The binder covers a patch on secondary thiamine-phosphate synthase enzyme from Campylobacterales made of a loop running into a short strand, one face of a helix, and the loop after that helix. The complexes described here are predicted structures, and every effect on binding is judged by computation, with nothing measured.

Target sequence: MTKITLETSYKTEMIDITEAVAHEVMRLGIRDGLCTVFTPHTTASIVLFEKTDPKLRRDFLSSLSRIAPADMNYESDDNTPAHIKATLCGPRIVVPVKDAQLYLGPWQAIFFCEFDGPRENREYVVQVIQ

Starting binder, an 82-residue minibinder: SEELLKDFLDFMSESEQKIFFAFVEKKAKEYGGVEALTPEQFLEILKEFARKYSSAEFAEYIKELNIEELLELVRKYIKENQ

Co-folded model of the target and the binder:
């Protein structure tokens, strides 16, 4: 039940929040359970993604831009592509907790994805459920 | 080489490519057109494009590029596609 804020500087940005989440899991002291990470924004998302190859992240973002192109005629006056991308990726993940640590594979990181930046006060919530 | 521009554009969707060239031409007017840009001015245009229309990940990719060579290729592309 921890609310964390962060700043984003680009229209689109993937921020590795793994260390911040792991720190909160350890601080909460719950040894075994499910860690949830949730963002209450309609234009941002939380994903697990491959962490070692920046080309994979660029491919991911370019693929999303092909699914929800910026130059399509949308009915809404809002930033429709950002809402679509965030909805497709989802607002949350669940990671098992064992021995007060995130059970992540060796290639996995937790990313906060911005789709409508820059933003000064983006939020996500970390909870551990026994 | 021509492979540099191809690789650069291949990381952008078709809609991003359209926005990119329109943005470059618009910003270049501030300096007297695309032919008048210095590599330093072009780099600043690329950084602004990344912030407004693309991503932090694209901005990191830009750091890997030969900006002078890319500028020459972009100039050629714009001229050939007018």
């Amino acid at each position: 039940m921890t609310k964390i804020t962060l700043e984003t500087s680009y229209k689109t940005e993937m921020i590795d929040i793994t260390e911040a989440v792991a720190h909160e899991v350890m601080r909460l002291g719950i040894r075994d359970g499910l860690c949830t990470v949730f963002t209450p924004h309609t234009t941002a998302s939380i994903v697990l993604f491959e962490k070692t190859d920046p080309k994979l992240r660029r491919d991911f973002l370019s693929s999303l831009s092909r699914i929800a192109p910026a130059d399509m005629n949308y009915e809404s006056d809002d930033n429709t592509p950002a809402h679509i991308k965030a909805t497709l990726c989802g607002p949350r993940i669940v990671v098992p907790v064992k021995d007060a640590q995130l059970y992540l594979g060796p290639w996995q990181a937790i990313f906060f994805c911005e789709f409508d930046g820059p933003r000064e006060n983006r939020e996500y919530v970390v909870q551990v459920i026994q | 080489s021509e492979e540099l521009l191809k690789d650069f554009l291949d990381f952008m969707s078709e809609s991003e490519q359209k926005i990119f060239f329109a943005f470059v031409e618009k910003k270049a007017k501030e300096y007297g057109g695309v032919e008048a840009l210095t590599p330093e001015q072009f780099l600043e245009i690329l950084k602004e494009f990344a912030r407004k229309y693309s991503s932090a990940e694209f901005a990191e990719y830009i750091k890997e590029l030969n900006i002078e060579e890319l500028l020459e290729l972009v100039r050629k592309y714009i001229k050939e596609n007018q």

On the target, the first stretch runs from Ser9 to Met14, the helix presents Arg57, Arg58, Leu61, Ser62, Ser65 and Arg66, and the following loop adds Pro69, Ala70 and Asp71. The binder meets this surface around the junction of its helices 1 and 2, and again around that of helices 3 and 4. Each variant makes replacements in the baseline, the best binder so far.

## Variant 1: D10E

Binder Asp10, in helix 1, hydrogen-bonds through its backbone to target Arg66. The model places D10E level with the baseline, so it is not kept. Glu10 makes the same bond, as one might expect when a contact uses the main chain and the side chain merely lengthens.

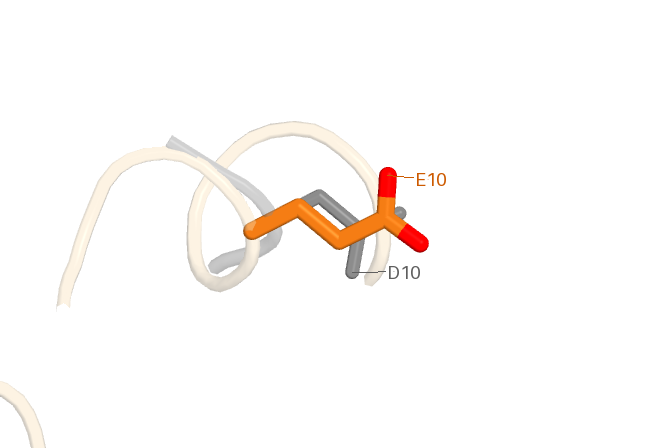
D10E, with the old side chain gray and the new one orange; target residues are blue in close-ups, but none is near enough to appear here. Only one of the repeated predictions is pictured each time, with dashes for its possible hydrogen bonds; some don't hold up in repeat predictions, and the text doesn't count them.

## Variant 2: E57A

Binder Glu57, in helix 4, hydrogen-bonds to the backbone of target Met14 and rests against Met14, Arg58 and Leu61. Once E57A is introduced, the predicted interaction weakens sharply, and the variant is dropped. The model can no longer place the binder reliably. Alanine lacks both the reach and the carboxylate of glutamate, which probably ties the target's strand and helix to the binder at once.

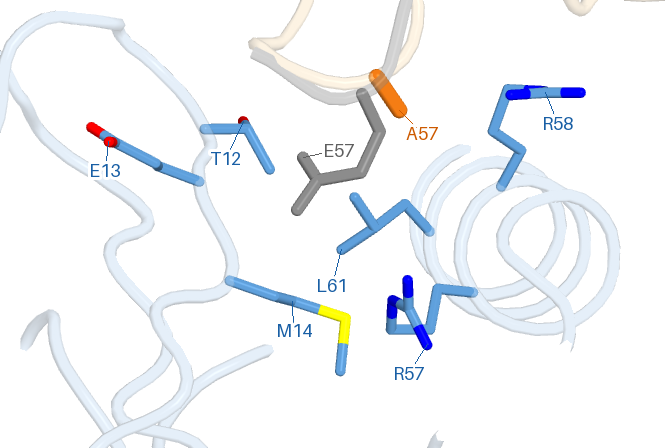
E57A beside target Met14, Arg58 and Leu61.

## Variant 3: S54N, S55D, A56P

Binder Ser54 and Ala56 form backbone-to-backbone hydrogen bonds with target Thr12, and Ser55, in the loop between helices 3 and 4, leans on it. Ala56 also touches target Tyr10 and Glu13. With S54N, S55D and A56P, modelled engagement is greatly reduced, and none is kept. No dependable complex emerges. Proline has no backbone NH to donate, making it a suspect, but the three effects cannot be separated.

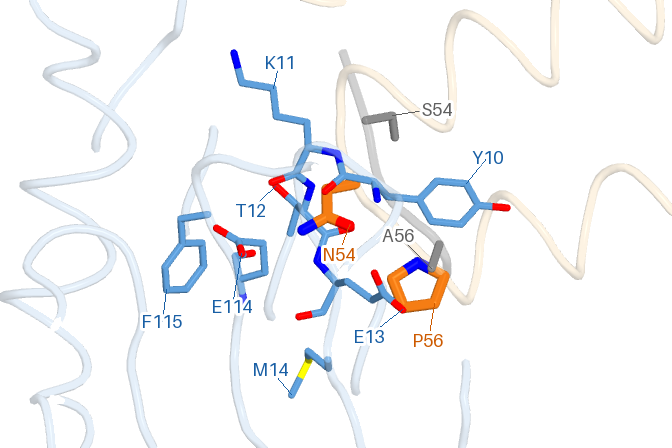
A56P and S54N laid onto the earlier design's pose, near target Tyr10, Thr12 and Glu13.

## Variant 4: S15I

Binder Ser15, in helix 2, sits against target Asp71. S15I is predicted to be strongly unfavorable and is set aside. Ile15 still touches Asp71, but binder Met12 loses its backbone hydrogen bond to target Arg66. A branched, greasy side chain may fit this polar spot poorly and shift the neighboring loop.

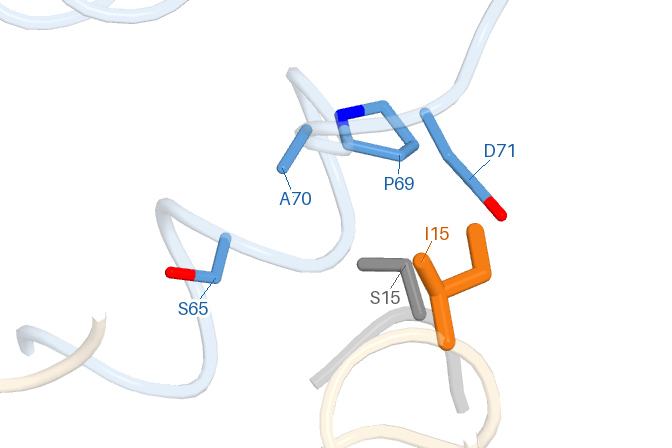
S15I beside target Pro69, Ala70 and Asp71.

## Variant 5: S13F

Binder Ser13, in the loop after helix 1, nestles against target Ser65 and Arg66. Relative to the baseline, S13F greatly weakens the predicted association and is discarded. The binder's position becomes uncertain, plausibly because a phenyl ring cannot fit where serine lies close to the target helix.

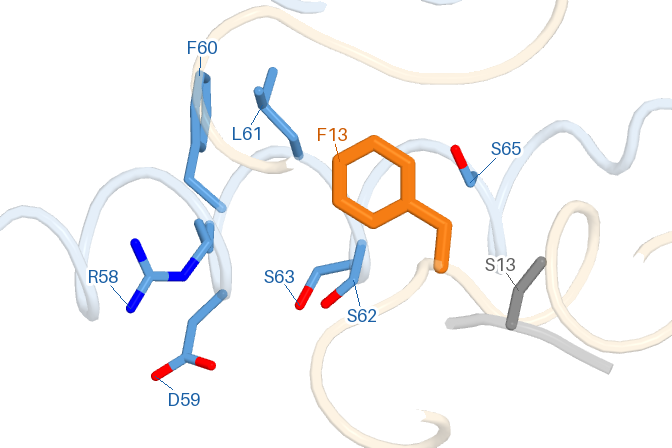
S13F laid onto the earlier design's pose, near target Leu61, Ser62 and Ser65.

## Variant 6: A59L

Binder Ala59, in helix 4, contacts target Tyr10. The calculation ranks A59L below the baseline, so alanine stays. Leu59 still meets Tyr10 and finds no new partner, suggesting that a methyl group already fills the available space.

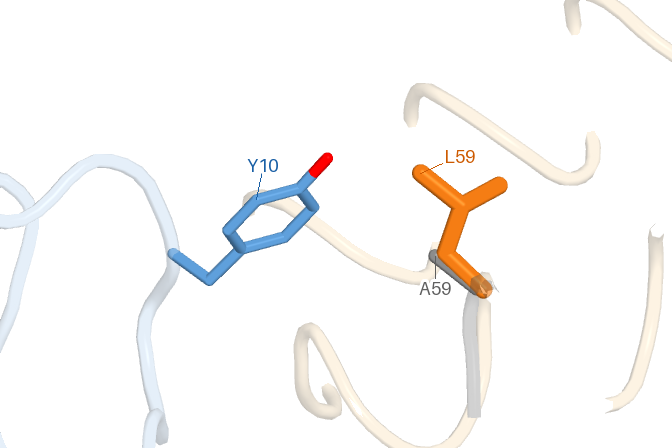
A59L beside target Tyr10.

## Variant 7: F11H

Binder Phe11, in helix 1, only grazes target Ser62. With F11H in place, the modelled interaction strengthens, and this becomes the baseline. His11 brushes both Ser62 and Arg58 of the target. A smaller, polar ring may suit these polar neighbors better, though such light contacts hardly explain the gain.

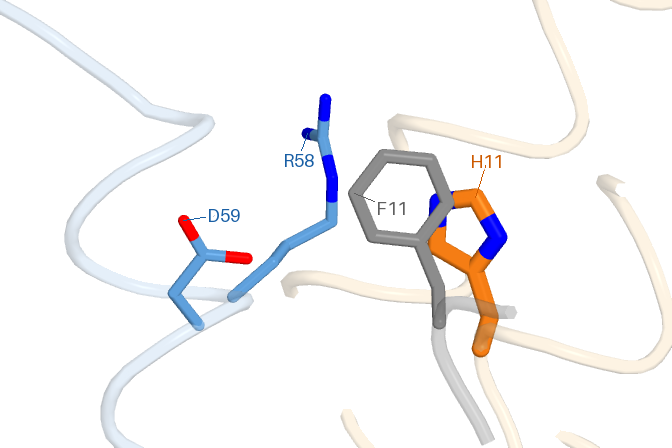
F11H near target Arg58 and Asp59.

## Variant 8: M12E

In the new baseline, binder loop residue Met12 makes only slight contact with target Arg66. Predicted engagement with M12E is comparable to the baseline, and methionine remains. Glu12 forms a backbone hydrogen bond to Arg66, and binder His11 settles against target Arg58, without a net gain. The added carboxylate forms no salt bridge, so this side chain may matter little.

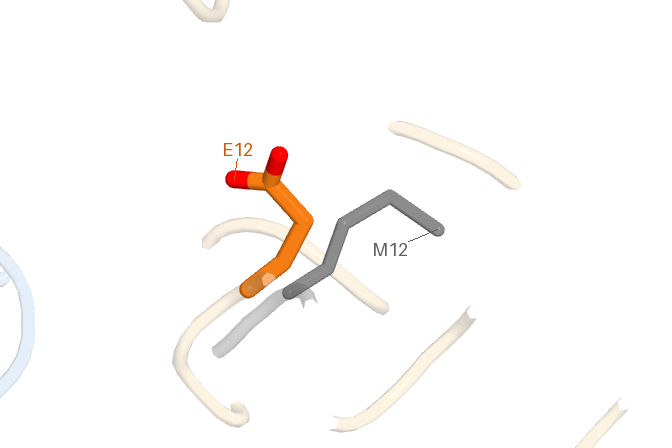
M12E, with no target residue near enough to be drawn.

## Variant 9: Y61K

Binder Tyr61, in helix 4, lies against target Arg58. The model finds Y61K unfavorable, so it is not adopted. Lys61 still touches Arg58 but brings a positive charge close to it. Repulsion is the likely cost, along with losing an aromatic ring, a good partner for arginine.

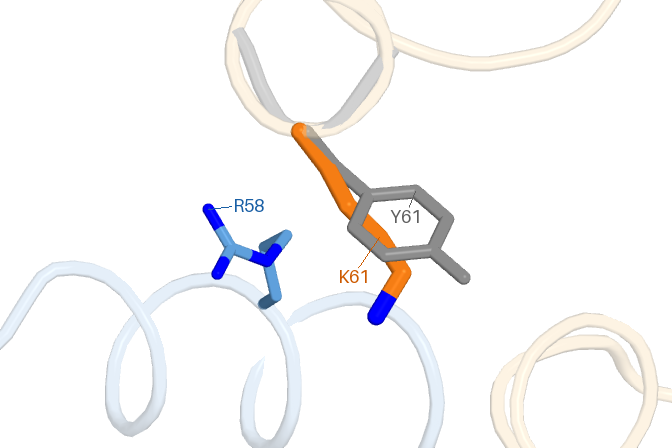
Y61K beside target Arg58.

## Variant 10: S15D, A56H, Y61E

Binder Ser15 touches target Asp71, Tyr61 touches target Arg58, and Ala56 lies on target Tyr10 and Glu13 while bonding to the Thr12 backbone. Together, S15D, A56H and Y61E weaken the predicted association severely, and the baseline stands. Without a trustworthy pose, and with three sites changed, no single replacement can be blamed.

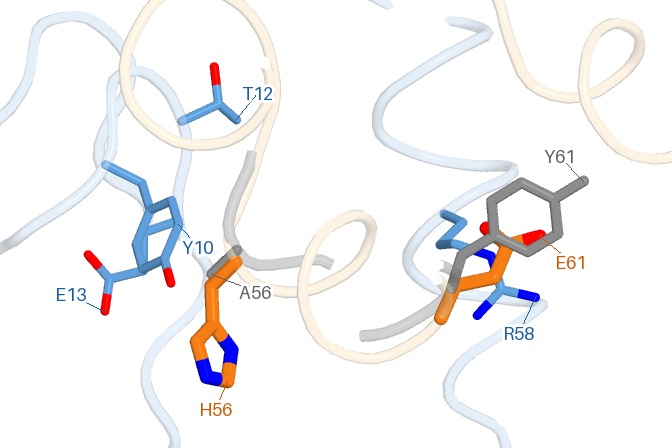
A56H and Y61E with target Tyr10, Thr12, Glu13 and Arg58.

## Variant 11: E57R

Binder Glu57 bonds to the target's Met14 backbone and also contacts Arg58 and Leu61. E57R falls far below the baseline in predicted binding and is dropped. The model settles on no convincing complex. Arginine is long, but it cannot accept a hydrogen bond as glutamate does, and it would put positive charge near target Arg57 and Arg58. Taken with E57A, this points to a need for the carboxylate.

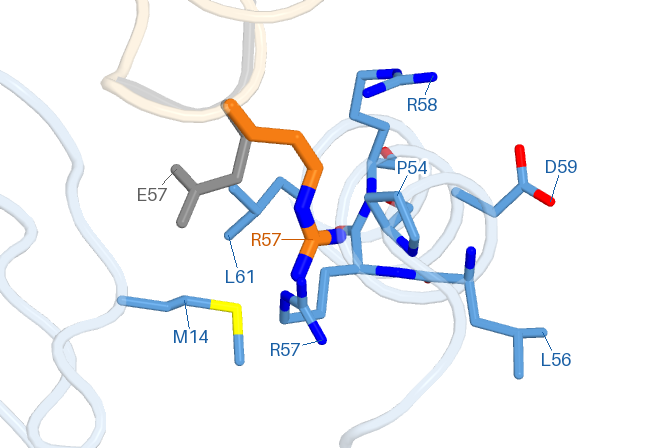
E57R laid onto the earlier design's pose, near target Met14, Arg57, Arg58 and Leu61.

## Variant 12: A56Y

Binder Ala56, early in helix 4, touches target Tyr10 and Glu13 and shares a backbone bond with Thr12. After A56Y, the computed interaction persists about as before, so the baseline is unchanged. Tyr56 keeps all these contacts, although binder Glu57 loses touch with target Arg58. There seems to be room for a ring, but little reward.

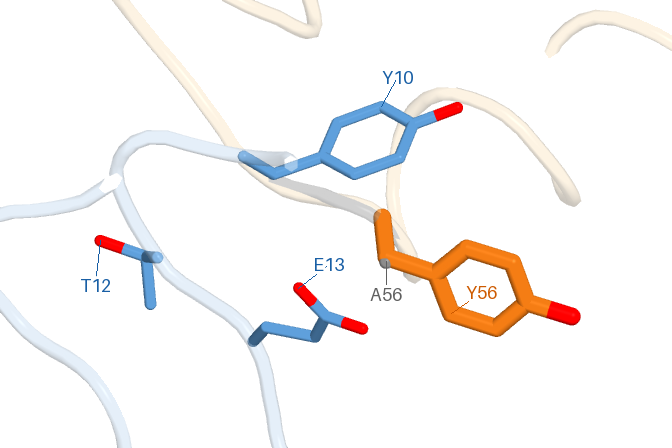
A56Y beside target Tyr10, Thr12 and Glu13.

## Variant 13: A56G

A56G removes the methyl group from the same binder alanine, which rests on target Tyr10 and Glu13. Expected engagement is much reduced, and alanine is retained. Gly56 keeps the backbone bond to target Thr12 but loses both packing contacts. Since alanine and tyrosine both serve, the position probably needs at least a beta carbon; glycine's flexibility may also loosen the helix.

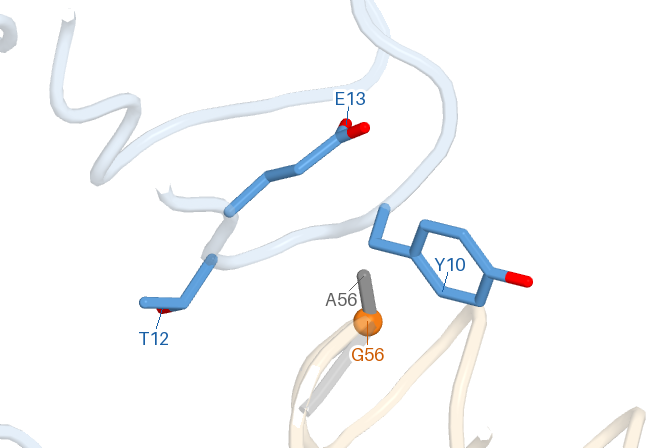
A56G beside target Tyr10, Thr12 and Glu13.

## Variant 14: D10N

Binder Asp10 reaches target Arg66 through a backbone hydrogen bond. D10N is favorable in the prediction and joins F11H in the baseline. Asn10 keeps that bond, while binder Ser13 gains contact with target Ser65 and binder Lys18 forms a salt bridge with target Asp71. Because glutamate made no difference here, the neutral amide may help indirectly, by letting this end of the binder sit better.

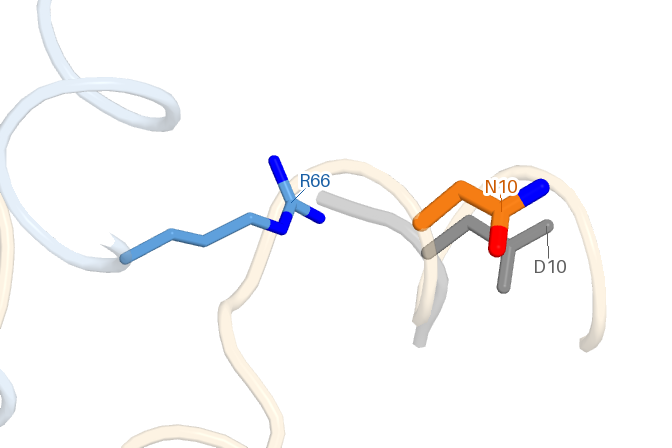
D10N beside target Arg66.

## Variant 15: S15D, Y53E, S54L

Binder Ser15 now hydrogen-bonds to the backbone of target Ala70 and touches Asp71. In helix 3, binder Tyr53 skims target Lys11, and Ser54 shares a backbone bond with target Thr12. Relative to the baseline, S15D, Y53E and S54L strengthen the predicted association, and all three are carried forward.

Asp15 keeps the Ala70 bond and rests against target Pro69, Ala70 and Asp71, despite sharing Asp71's negative charge. Glu53 still only skims Lys11, and Leu54 preserves the backbone bond. Wider contact with the target loop could contribute, as could leucine's liking for helices, but no replacement is isolated. S15D also appeared in variant 10, a reminder that a group's result says little about each member.

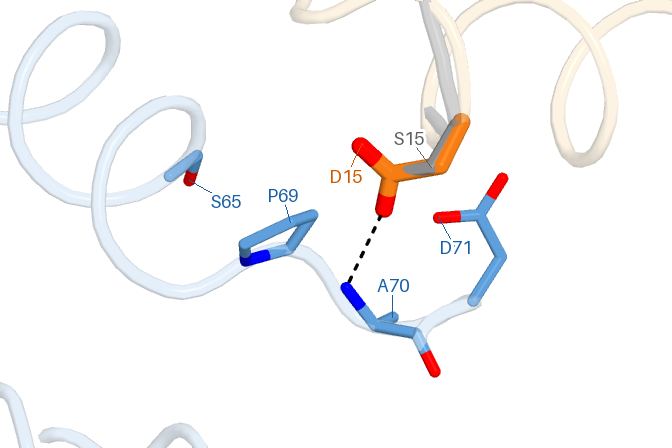
S15D beside target Ser65, Pro69, Ala70 and Asp71.

## Variant 16: E53Y, L54S, S55T

Binder Glu53 lightly touches target Lys11, Leu54 bonds to the target's Thr12 backbone, and Ser55 leans on Thr12. The model puts the combination of E53Y, L54S and S55T far below the baseline, and it is discarded. No reliable pose is found. The first two restore residues present in earlier, well-placed designs, so suspicion falls on the branched Thr55, though the reversions may behave differently alongside Asp15.

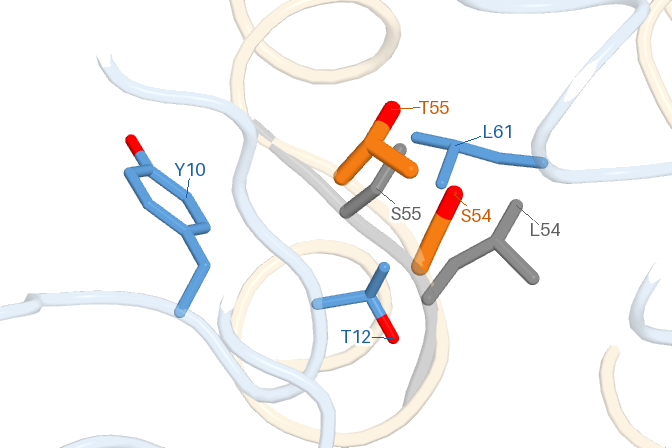
S55T and L54S near target Tyr10, Thr12 and Leu61.

## Variant 17: N10Q, E53D, E64D

Binder Asn10 has its backbone bond to target Arg66, while Glu53 and, in helix 4, Glu64 just reach target Lys11 and Arg58, respectively. Once N10Q, E53D and E64D are introduced, the predicted interaction weakens drastically, and none is kept. The binder cannot be placed with confidence. The old contacts do not explain so large a loss, though two aspartates, which favor helices less than glutamate, might unsettle the fold.

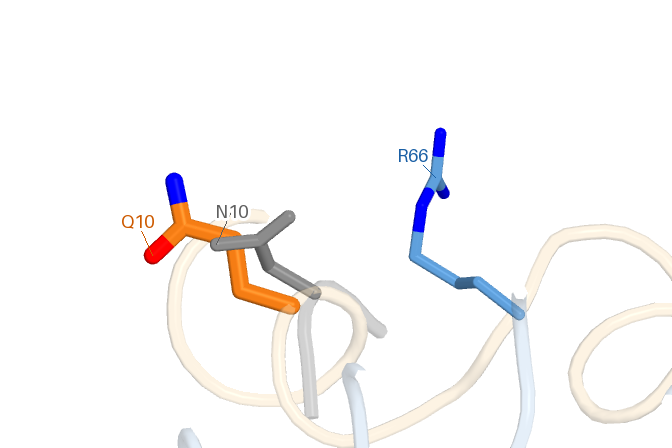
N10Q beside target Arg66.

## Variant 18: A56Y

A56Y is tried on the current baseline, where binder Ala56 still meets target Tyr10, Thr12 and Glu13. Modelled engagement is comparable, so alanine stays. Tyr56 preserves the packing and the backbone bond, again suggesting that extra bulk is tolerated without adding much.

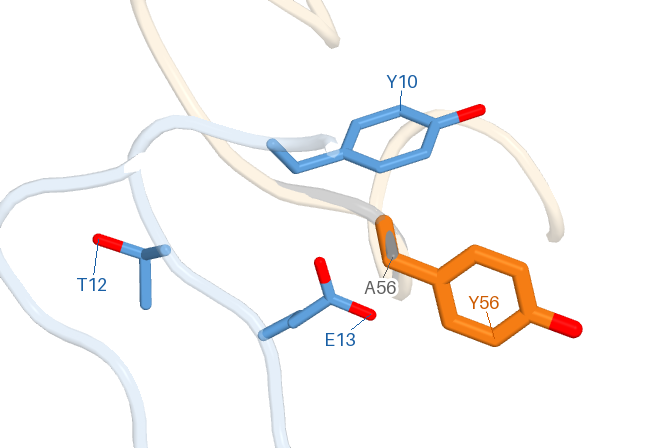
A56Y with target Tyr10, Thr12 and Glu13.

## What this target wants

The best design is variant 15, carrying D10N, F11H, S15D, Y53E and S54L. Its interface is modelled with confidence, and its predicted binding is far better than that of the starting binder.

Final sequence: SEELLKDFLNHMSEDEQKIFFAFVEKKAKEYGGVEALTPEQFLEILKEFARKELSAEFAEYIKELNIEELLELVRKYIKENQ

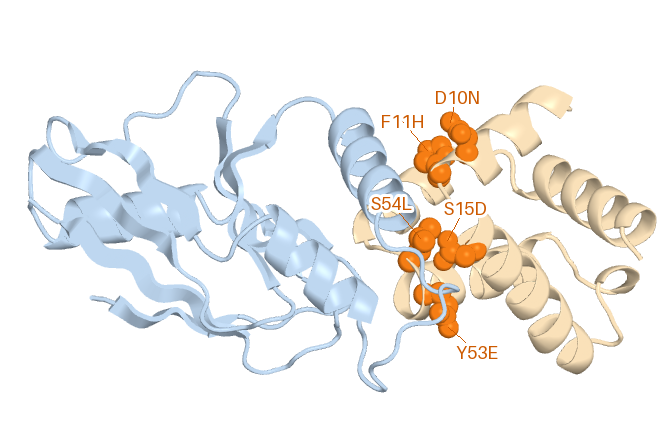
The final complex, with the target pale blue, the binder pale orange and side chains that differ from the start as orange spheres.

The predictions favor a binder whose backbone pairs with target Lys11 and Thr12 through positions 51, 54 and 56, supported by a glutamate at 57 that bonds to the target's Met14 backbone. Against target Tyr10, binder position 56 does well with alanine or tyrosine, and 59 prefers alanine to leucine. Beside target Arg58, they favor tyrosine at binder position 61 and histidine at 11.

Along target Ser65 to Asp71, the predictions favor compact polar residues in the binder: asparagine at 10, serine at 13, and serine or aspartate at 15. The backbones of binder residues 10 and 12 hold target Arg66, and binder Glu16 hydrogen-bonds to target Ser65. Asp15, Glu53 and Leu54 are supported only as a set.

The binder replacements to avoid, on these predictions, are alanine or arginine at 57, glycine at 56, lysine at 61, and bulky hydrophobic residues at 13, 15 or 59. Serine is the cautious choice at 55, since both variants that changed it, each with other replacements, fared much worse.